# Side-chain swaps in a nanobody against a DUF937 domain-containing protein

The target is a DUF937 domain-containing protein: MNEVVDQIAAKAGIDPELAEKAIGMILGFLQREAEDGPIARMIEAIPGASDLVAQYNGEGTGGGGGLLGGLMSALGGGGIMGLGQQLMSQGLGMSEISTLAKETIAVARQHAGDETVDQVIASVPGLSQFA

The starting nanobody, numbered sequentially along its chain: QVQLQESGGGLVQPGGSLRLSCAASGSLGRLLDMGWYRQTPGNQRELVATILSNGRTVYADSLKGRFTISRENAENTVYLQMNSLKPEDTAIYYCKYVDMDRLGFVNEYWGQGTQVTVSS

Co-folded model of the target and the binder:
């Protein structure tokens, strides 16, 4: 998992500790929002991903309350918008968030295969912007 | 805002073919996803096929090889070619359109649905 985090952090130009938190937040969001079968297969395939989701799940993606994420989606558009706002609250800019999302998906494709990842992307409104 | 015009449904015998189309118009944002879902009585809508923003296609596993989704160059119209139709394909087929507006909000739009009936 450190290798995956380090790769993504380098591509995004951010501190590895911040990247680790952000990746955990992204994966936790997907686990809650994406179709159960594909997302479970994706998380199982990525080394250490389940540990990251467990570590950061309550703090970043649903830690302010999963209800708040849902409420922000109703007020600000789809659920992916709420994730973006939570990531920005951690100090990430829009460019860094975009790179993090794209590189996380790229790593997921390497480990879980294109078909599984595309199914995850199709099940979350707006996620395809990073495909 | 966004209007979806669906067409191409109808009654067909088993083994037949139909081609569904869906055209989006109105105040269109940046297209992210566009595709087809279907629904039978008593069940939730299920994915049939969709085209992602990068052009990749996603199909329900059970429909692989029989259905083909395509998009016109303008990216405002998608087609679903349905071949080797079976009675189990009888459903209301809905077009789904997902875009991002100028403010960055993601919006989902659904068509009114078109009936496909595969029967004698």

All structures and outcomes here are computed predictions, and none has been measured in a lab.

## CDR1, CDR2 and their CDR3 neighbors

The first variant is L32->I/F105->V, and computed binding falls sharply. In the parent, the best design so far, CDR1's L32 rests against the target's G126 and Q129 and makes a backbone hydrogen bond to S128, while CDR3's F105 lies on the target's M81. The new side chains are still hydrophobic but branch closer to the backbone, which may spoil the fit. The variant cannot be placed reliably on the target.

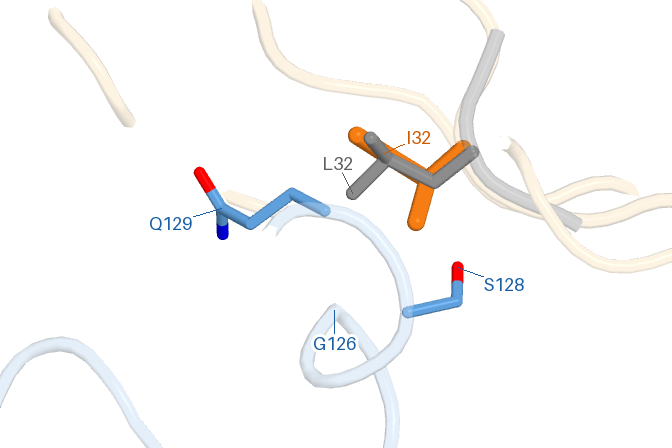
L32->I beside the target's G126, S128 and Q129, with the old side chain gray, the new one orange and target residues blue. Each close-up shows one of several predicted models, with close polar atoms joined by dashes; a bond that most other predictions lack is treated as absent in the text.

With L32->R/F105->I, predicted affinity is again far lower, and no dependable complex emerges. Arginine brings a charge where leucine offered a nonpolar surface, and isoleucine lacks the ring that met the target's M81. Either swap could be responsible.

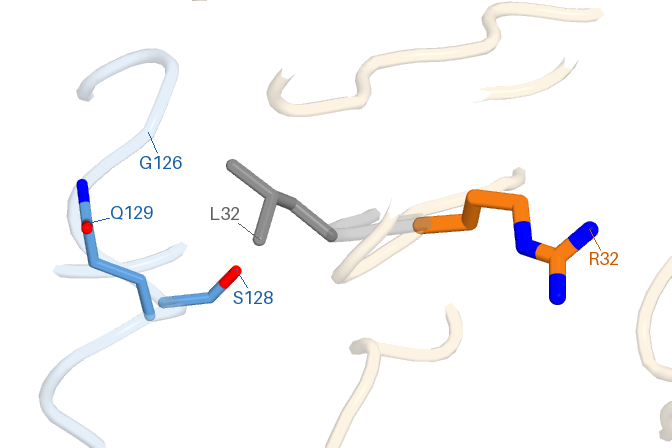
L32->R laid onto the parent's pose, near the target's G126, S128 and Q129.

L52->I/Y59->S, both in CDR2, sends computed binding steeply down. The parent's L52 nestles among the target's D118, I121, A122 and S128, whereas Y59 has no consistent partner. The variant's placement is uncertain. A changed shape at position 52 may be the cause, though Y59 could also support the nanobody's own structure.

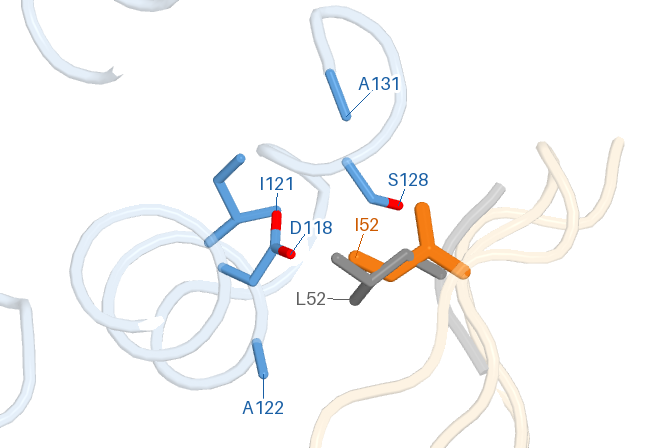
L52->I laid onto the parent's pose, among the target's D118, I121, A122, S128 and A131.

Predicted affinity is much lower for L52->R/M100->Y, which also lacks a reliable pose. Arginine might seem a partner for the target's D118, but its charge would also sit by the nonpolar I121 and A122. CDR3's M100 only grazes the target's Q129 in the parent, and tyrosine's share of the loss is unknown.

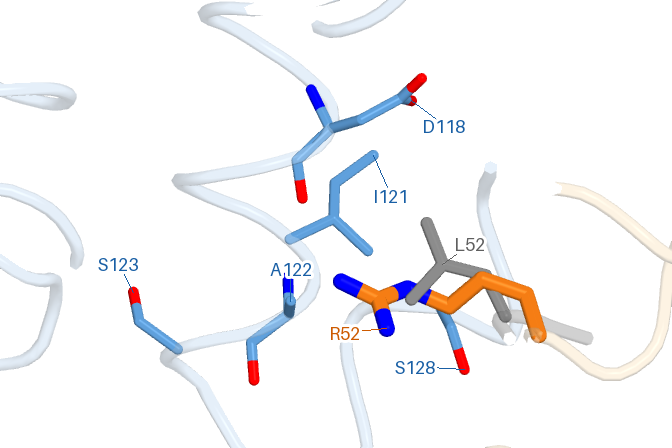
L52->R laid onto the parent's pose, near the target's D118, I121, A122, S123 and S128.

## The middle of CDR3

L103->M/G104->W raises computed binding. Previously, L103 had no steady partner and G104 just brushed the target's M81. Now M103 meets the target's M94, and W104 spreads across I80, M81, G84, M94, I97 and F130.

Covering this hydrophobic patch plausibly explains the gain, although the two swaps are not separated. The gain comes despite losing L32's backbone hydrogen bond and a salt bridge from framework K64 to the target's E115. This variant becomes the parent.

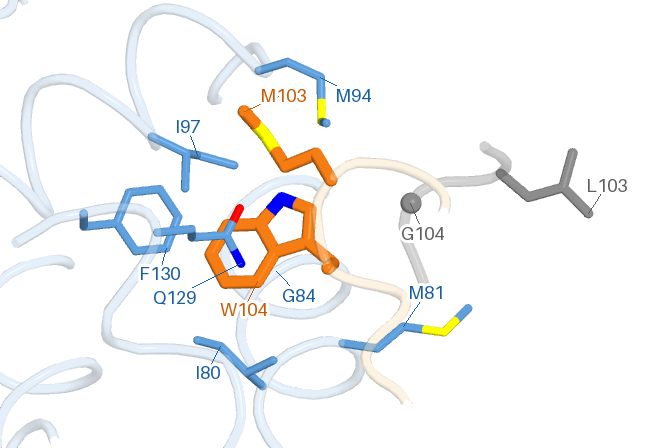
G104->W and L103->M, with the old binder laid onto the new pose, by the target's I80, M81, G84, M94, I97, Q129 and F130.

## CDR2 and the flanks of CDR3

For L52->K/F105->L, computed binding drops heavily and the pose becomes unreliable. Lysine puts a charge beside the target's I121 and A122, as arginine did, while leucine removes the aromatic ring next to M81. Both are plausible liabilities.

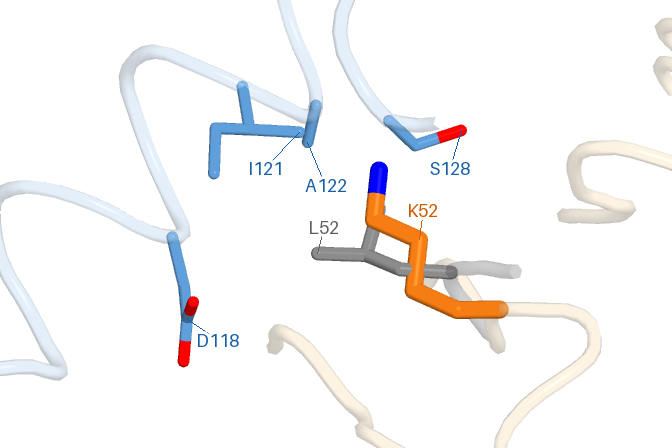
L52->K laid onto the parent's pose, by the target's D118, I121, A122 and S128.

L52->F on its own leaves predicted affinity about the same. Phenylalanine keeps leucine's partners and also reaches the target's A131. L32 regains its backbone hydrogen bond, and the binder's D33 settles against the target's S128. In exchange, the binder's S53 loses its hold on S128, and R56 no longer lies against the target's D114. The gains and losses appear to cancel, and the parent stays.

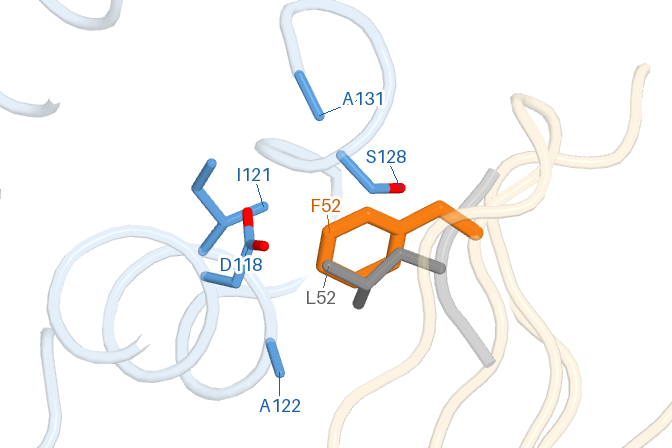
L52->F among the target's D118, I121, A122, S128 and A131.

Computed binding also holds roughly level with M100->I/W104->G. The parent's M100 rests on the target's Q129, which isoleucine only skims, and glycine gives up nearly all of tryptophan's hydrophobic contacts. The contacts do not explain why this costs so little. I100 may compensate, or W104 may matter less than its footprint suggests. Neither swap is kept.

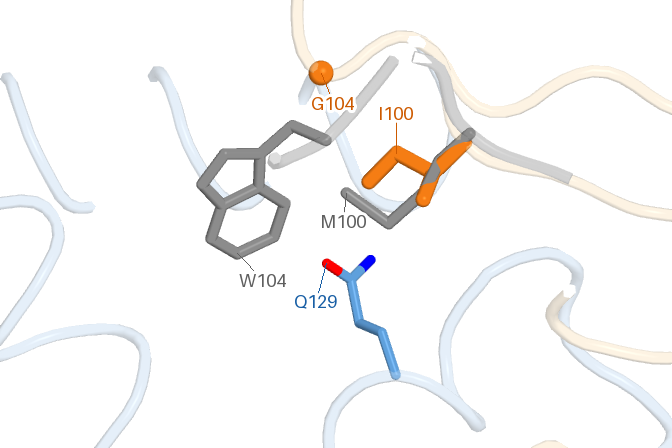
W104->G and M100->I, with the old binder laid onto the new pose, near the target's Q129.

S53->W/Y59->L gives far lower predicted affinity. Serine's hydrogen bond to the backbone of the target's S128 gives way to a bulky ring against S128 and Q129, while position 59 only grazes Q119 before and after. R56 gains contact with the target's R109, and K64's salt bridge returns.

The serine's bond also vanished with L52->F at no net cost, so its loss seems an incomplete explanation. Crowding by tryptophan or the removal of tyrosine may matter.

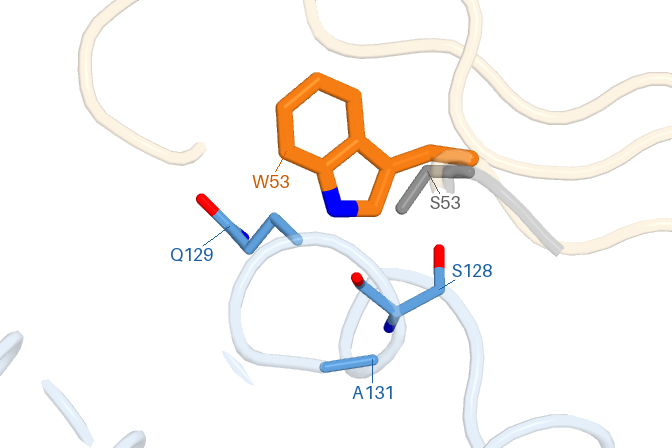
S53->W beside the target's S128, Q129 and A131.

The single CDR3 swap V106->D brings computed binding down drastically, leaving no trustworthy pose. Valine sits against the target's loop residues P125 and G126. Aspartate is similar in size, but it probably pays for shedding water against a surface with no positive charge to balance it.

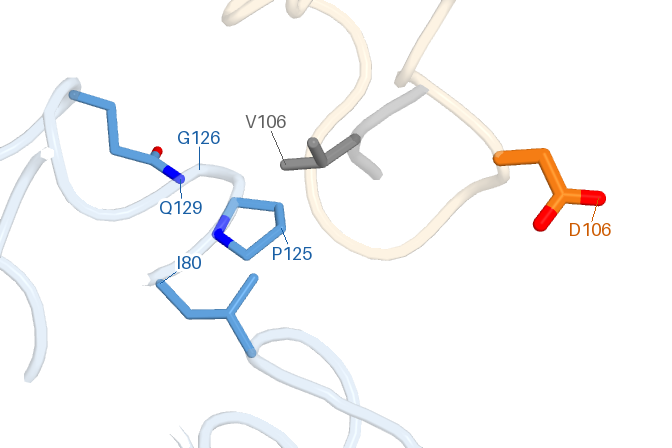
V106->D laid onto the parent's pose, near the target's I80, P125, G126 and Q129.

Predicted affinity is lower with R56->K in CDR2. Both residues form salt bridges with the target's D114 and D118, and both lie near the like-charged R109. Only arginine also presses closely against the two aspartates, which suggests that its broad, flat guanidinium group contributes fit as well as charge.

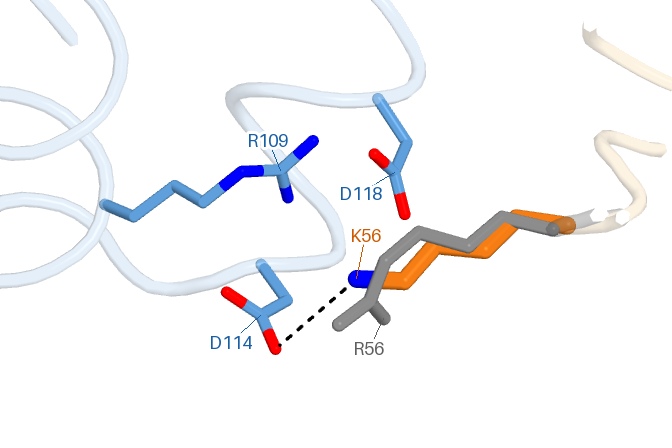
R56->K facing the target's R109, D114 and D118.

L52->M/V106->D takes computed binding far down, with no reliable placement. Methionine is a reasonable chemical match for the target's I121 and A122, but D106 by the P125 and G126 loop already caused such a drop alone. This variant therefore says little about methionine.

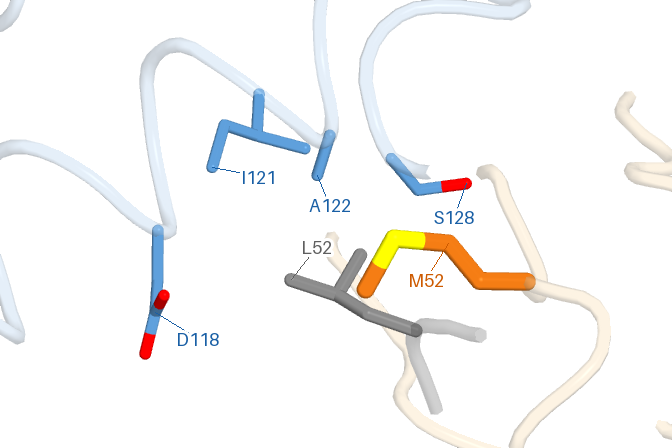
L52->M by the target's D118, I121, A122 and S128.

L52->Y/E108->D yields much lower predicted affinity and an uncertain pose. Since phenylalanine fits at position 52, tyrosine's added hydroxyl may be awkward to bury there. However, aspartate also shortens the CDR3 side chain that lay against the target's P125, so the cause remains open.

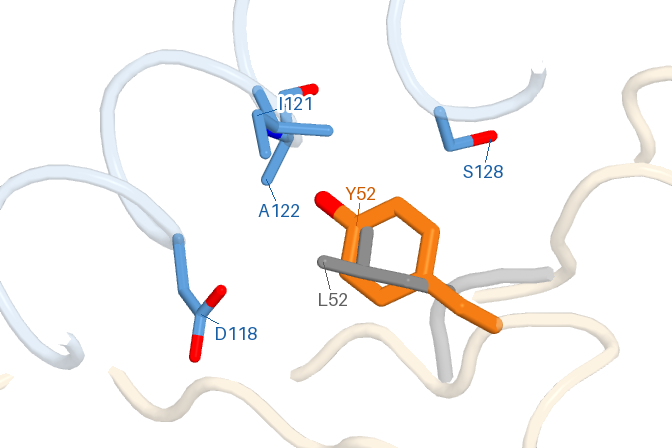
L52->Y laid onto the parent's pose, near the target's D118, I121, A122 and S128.

Computed binding goes up with L52->F/M100->I. F52 again extends to the target's A131, and I100 again makes lighter contact with Q129 than methionine did. L32's backbone hydrogen bond returns, the binder's N54 gains one to the backbone of A131, and R56 lies against the target's R109. S53 lets go of the target's S128, and R56 loses its close fit to D114.

F52 alone was neutral on this same parent, so I100 appears to help in its company, perhaps indirectly. Both swaps carry forward into the new parent.

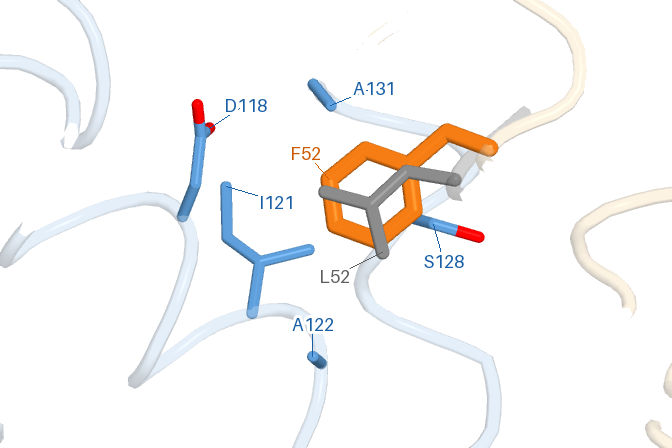
L52->F with the target's D118, I121, A122, S128 and A131.

## The base of CDR3 and the CDR2 loop

E108->M makes predicted affinity higher, and this variant takes over as parent. Glutamate and methionine each only brush the target's P125, so the contacts do not account for the gain. One possibility is that an uncharged side chain is easier to accommodate beside the nonpolar proline.

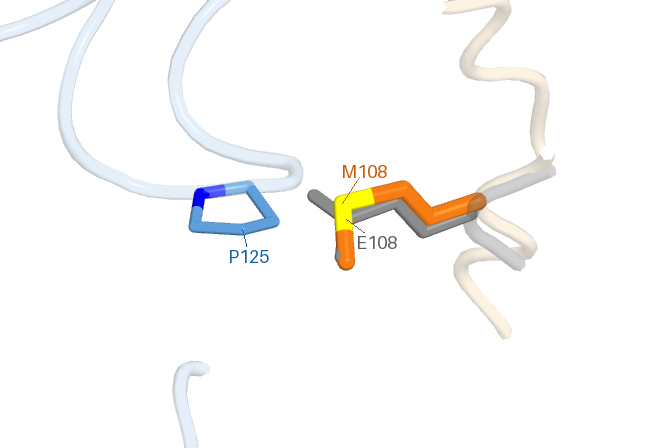
E108->M next to the target's P125.

With F52->L/R56->P, computed binding goes down by a wide margin. Leucine keeps the target's D118, I121 and A122 but loses S128 and A131. Proline touches D118 but cannot form arginine's salt bridges to D114 and D118. S53 recovers its hydrogen bond, while N54 loses its own.

Leucine served in earlier parents and even lysine at position 56 was costly, so proline is the likelier cause, though it is not tested alone. The parent stays.

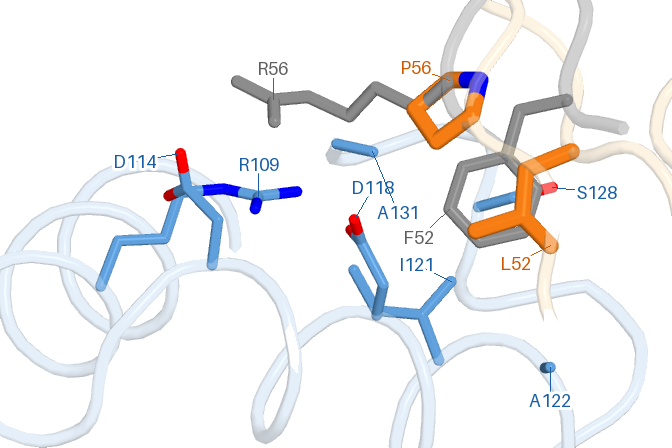
F52->L and R56->P by the target's R109, D114, D118, I121, A122, S128 and A131.

## The whole interface

The best design overall carries L52->F/M100->I/L103->M/G104->W/E108->M. Its predicted affinity is far higher than that of the starting nanobody, and its interface is modelled with confidence.

Its sequence is: QVQLQESGGGLVQPGGSLRLSCAASGSLGRLLDMGWYRQTPGNQRELVATIFSNGRTVYADSLKGRFTISRENAENTVYLQMNSLKPEDTAIYYCKYVDIDRMWFVNMYWGQGTQVTVSS

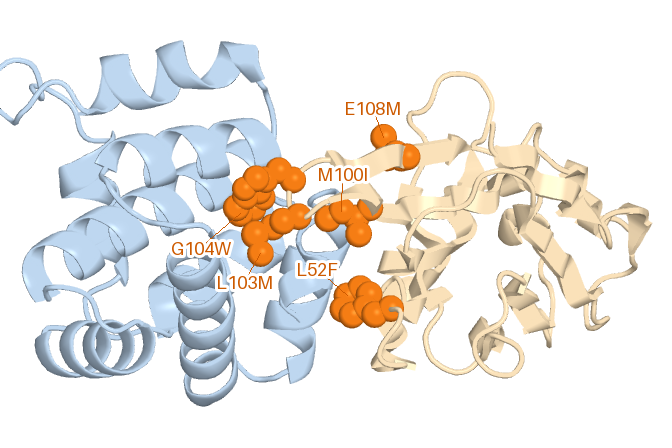
The final complex, with the target pale blue, the binder pale orange and the side chains that differ from the start as orange spheres.

In CDR2, the predictions favor leucine or phenylalanine at position 52, against the target's helix at D118, I121 and A122, with phenylalanine best when paired with I100. They favor arginine at position 56 for the target's D114 and D118. Around the target's S128, the best design keeps hydrogen bonds from CDR1's L32 backbone and D33.

In CDR3, they favor nonpolar side chains: V106 against the target's P125 and G126, M108 nearby, and M103, W104 and F105 over the patch around the target's M81 and M94. The separate value of W104 remains uncertain.

The clearest things to avoid are aspartate at position 106 and lysine in place of R56. The predictions also disfavor variants with a charge at position 32 or 52, tyrosine or isoleucine at 52, tryptophan at 53, proline at 56 or a smaller aliphatic residue at 105, although each of these was tested only alongside another swap.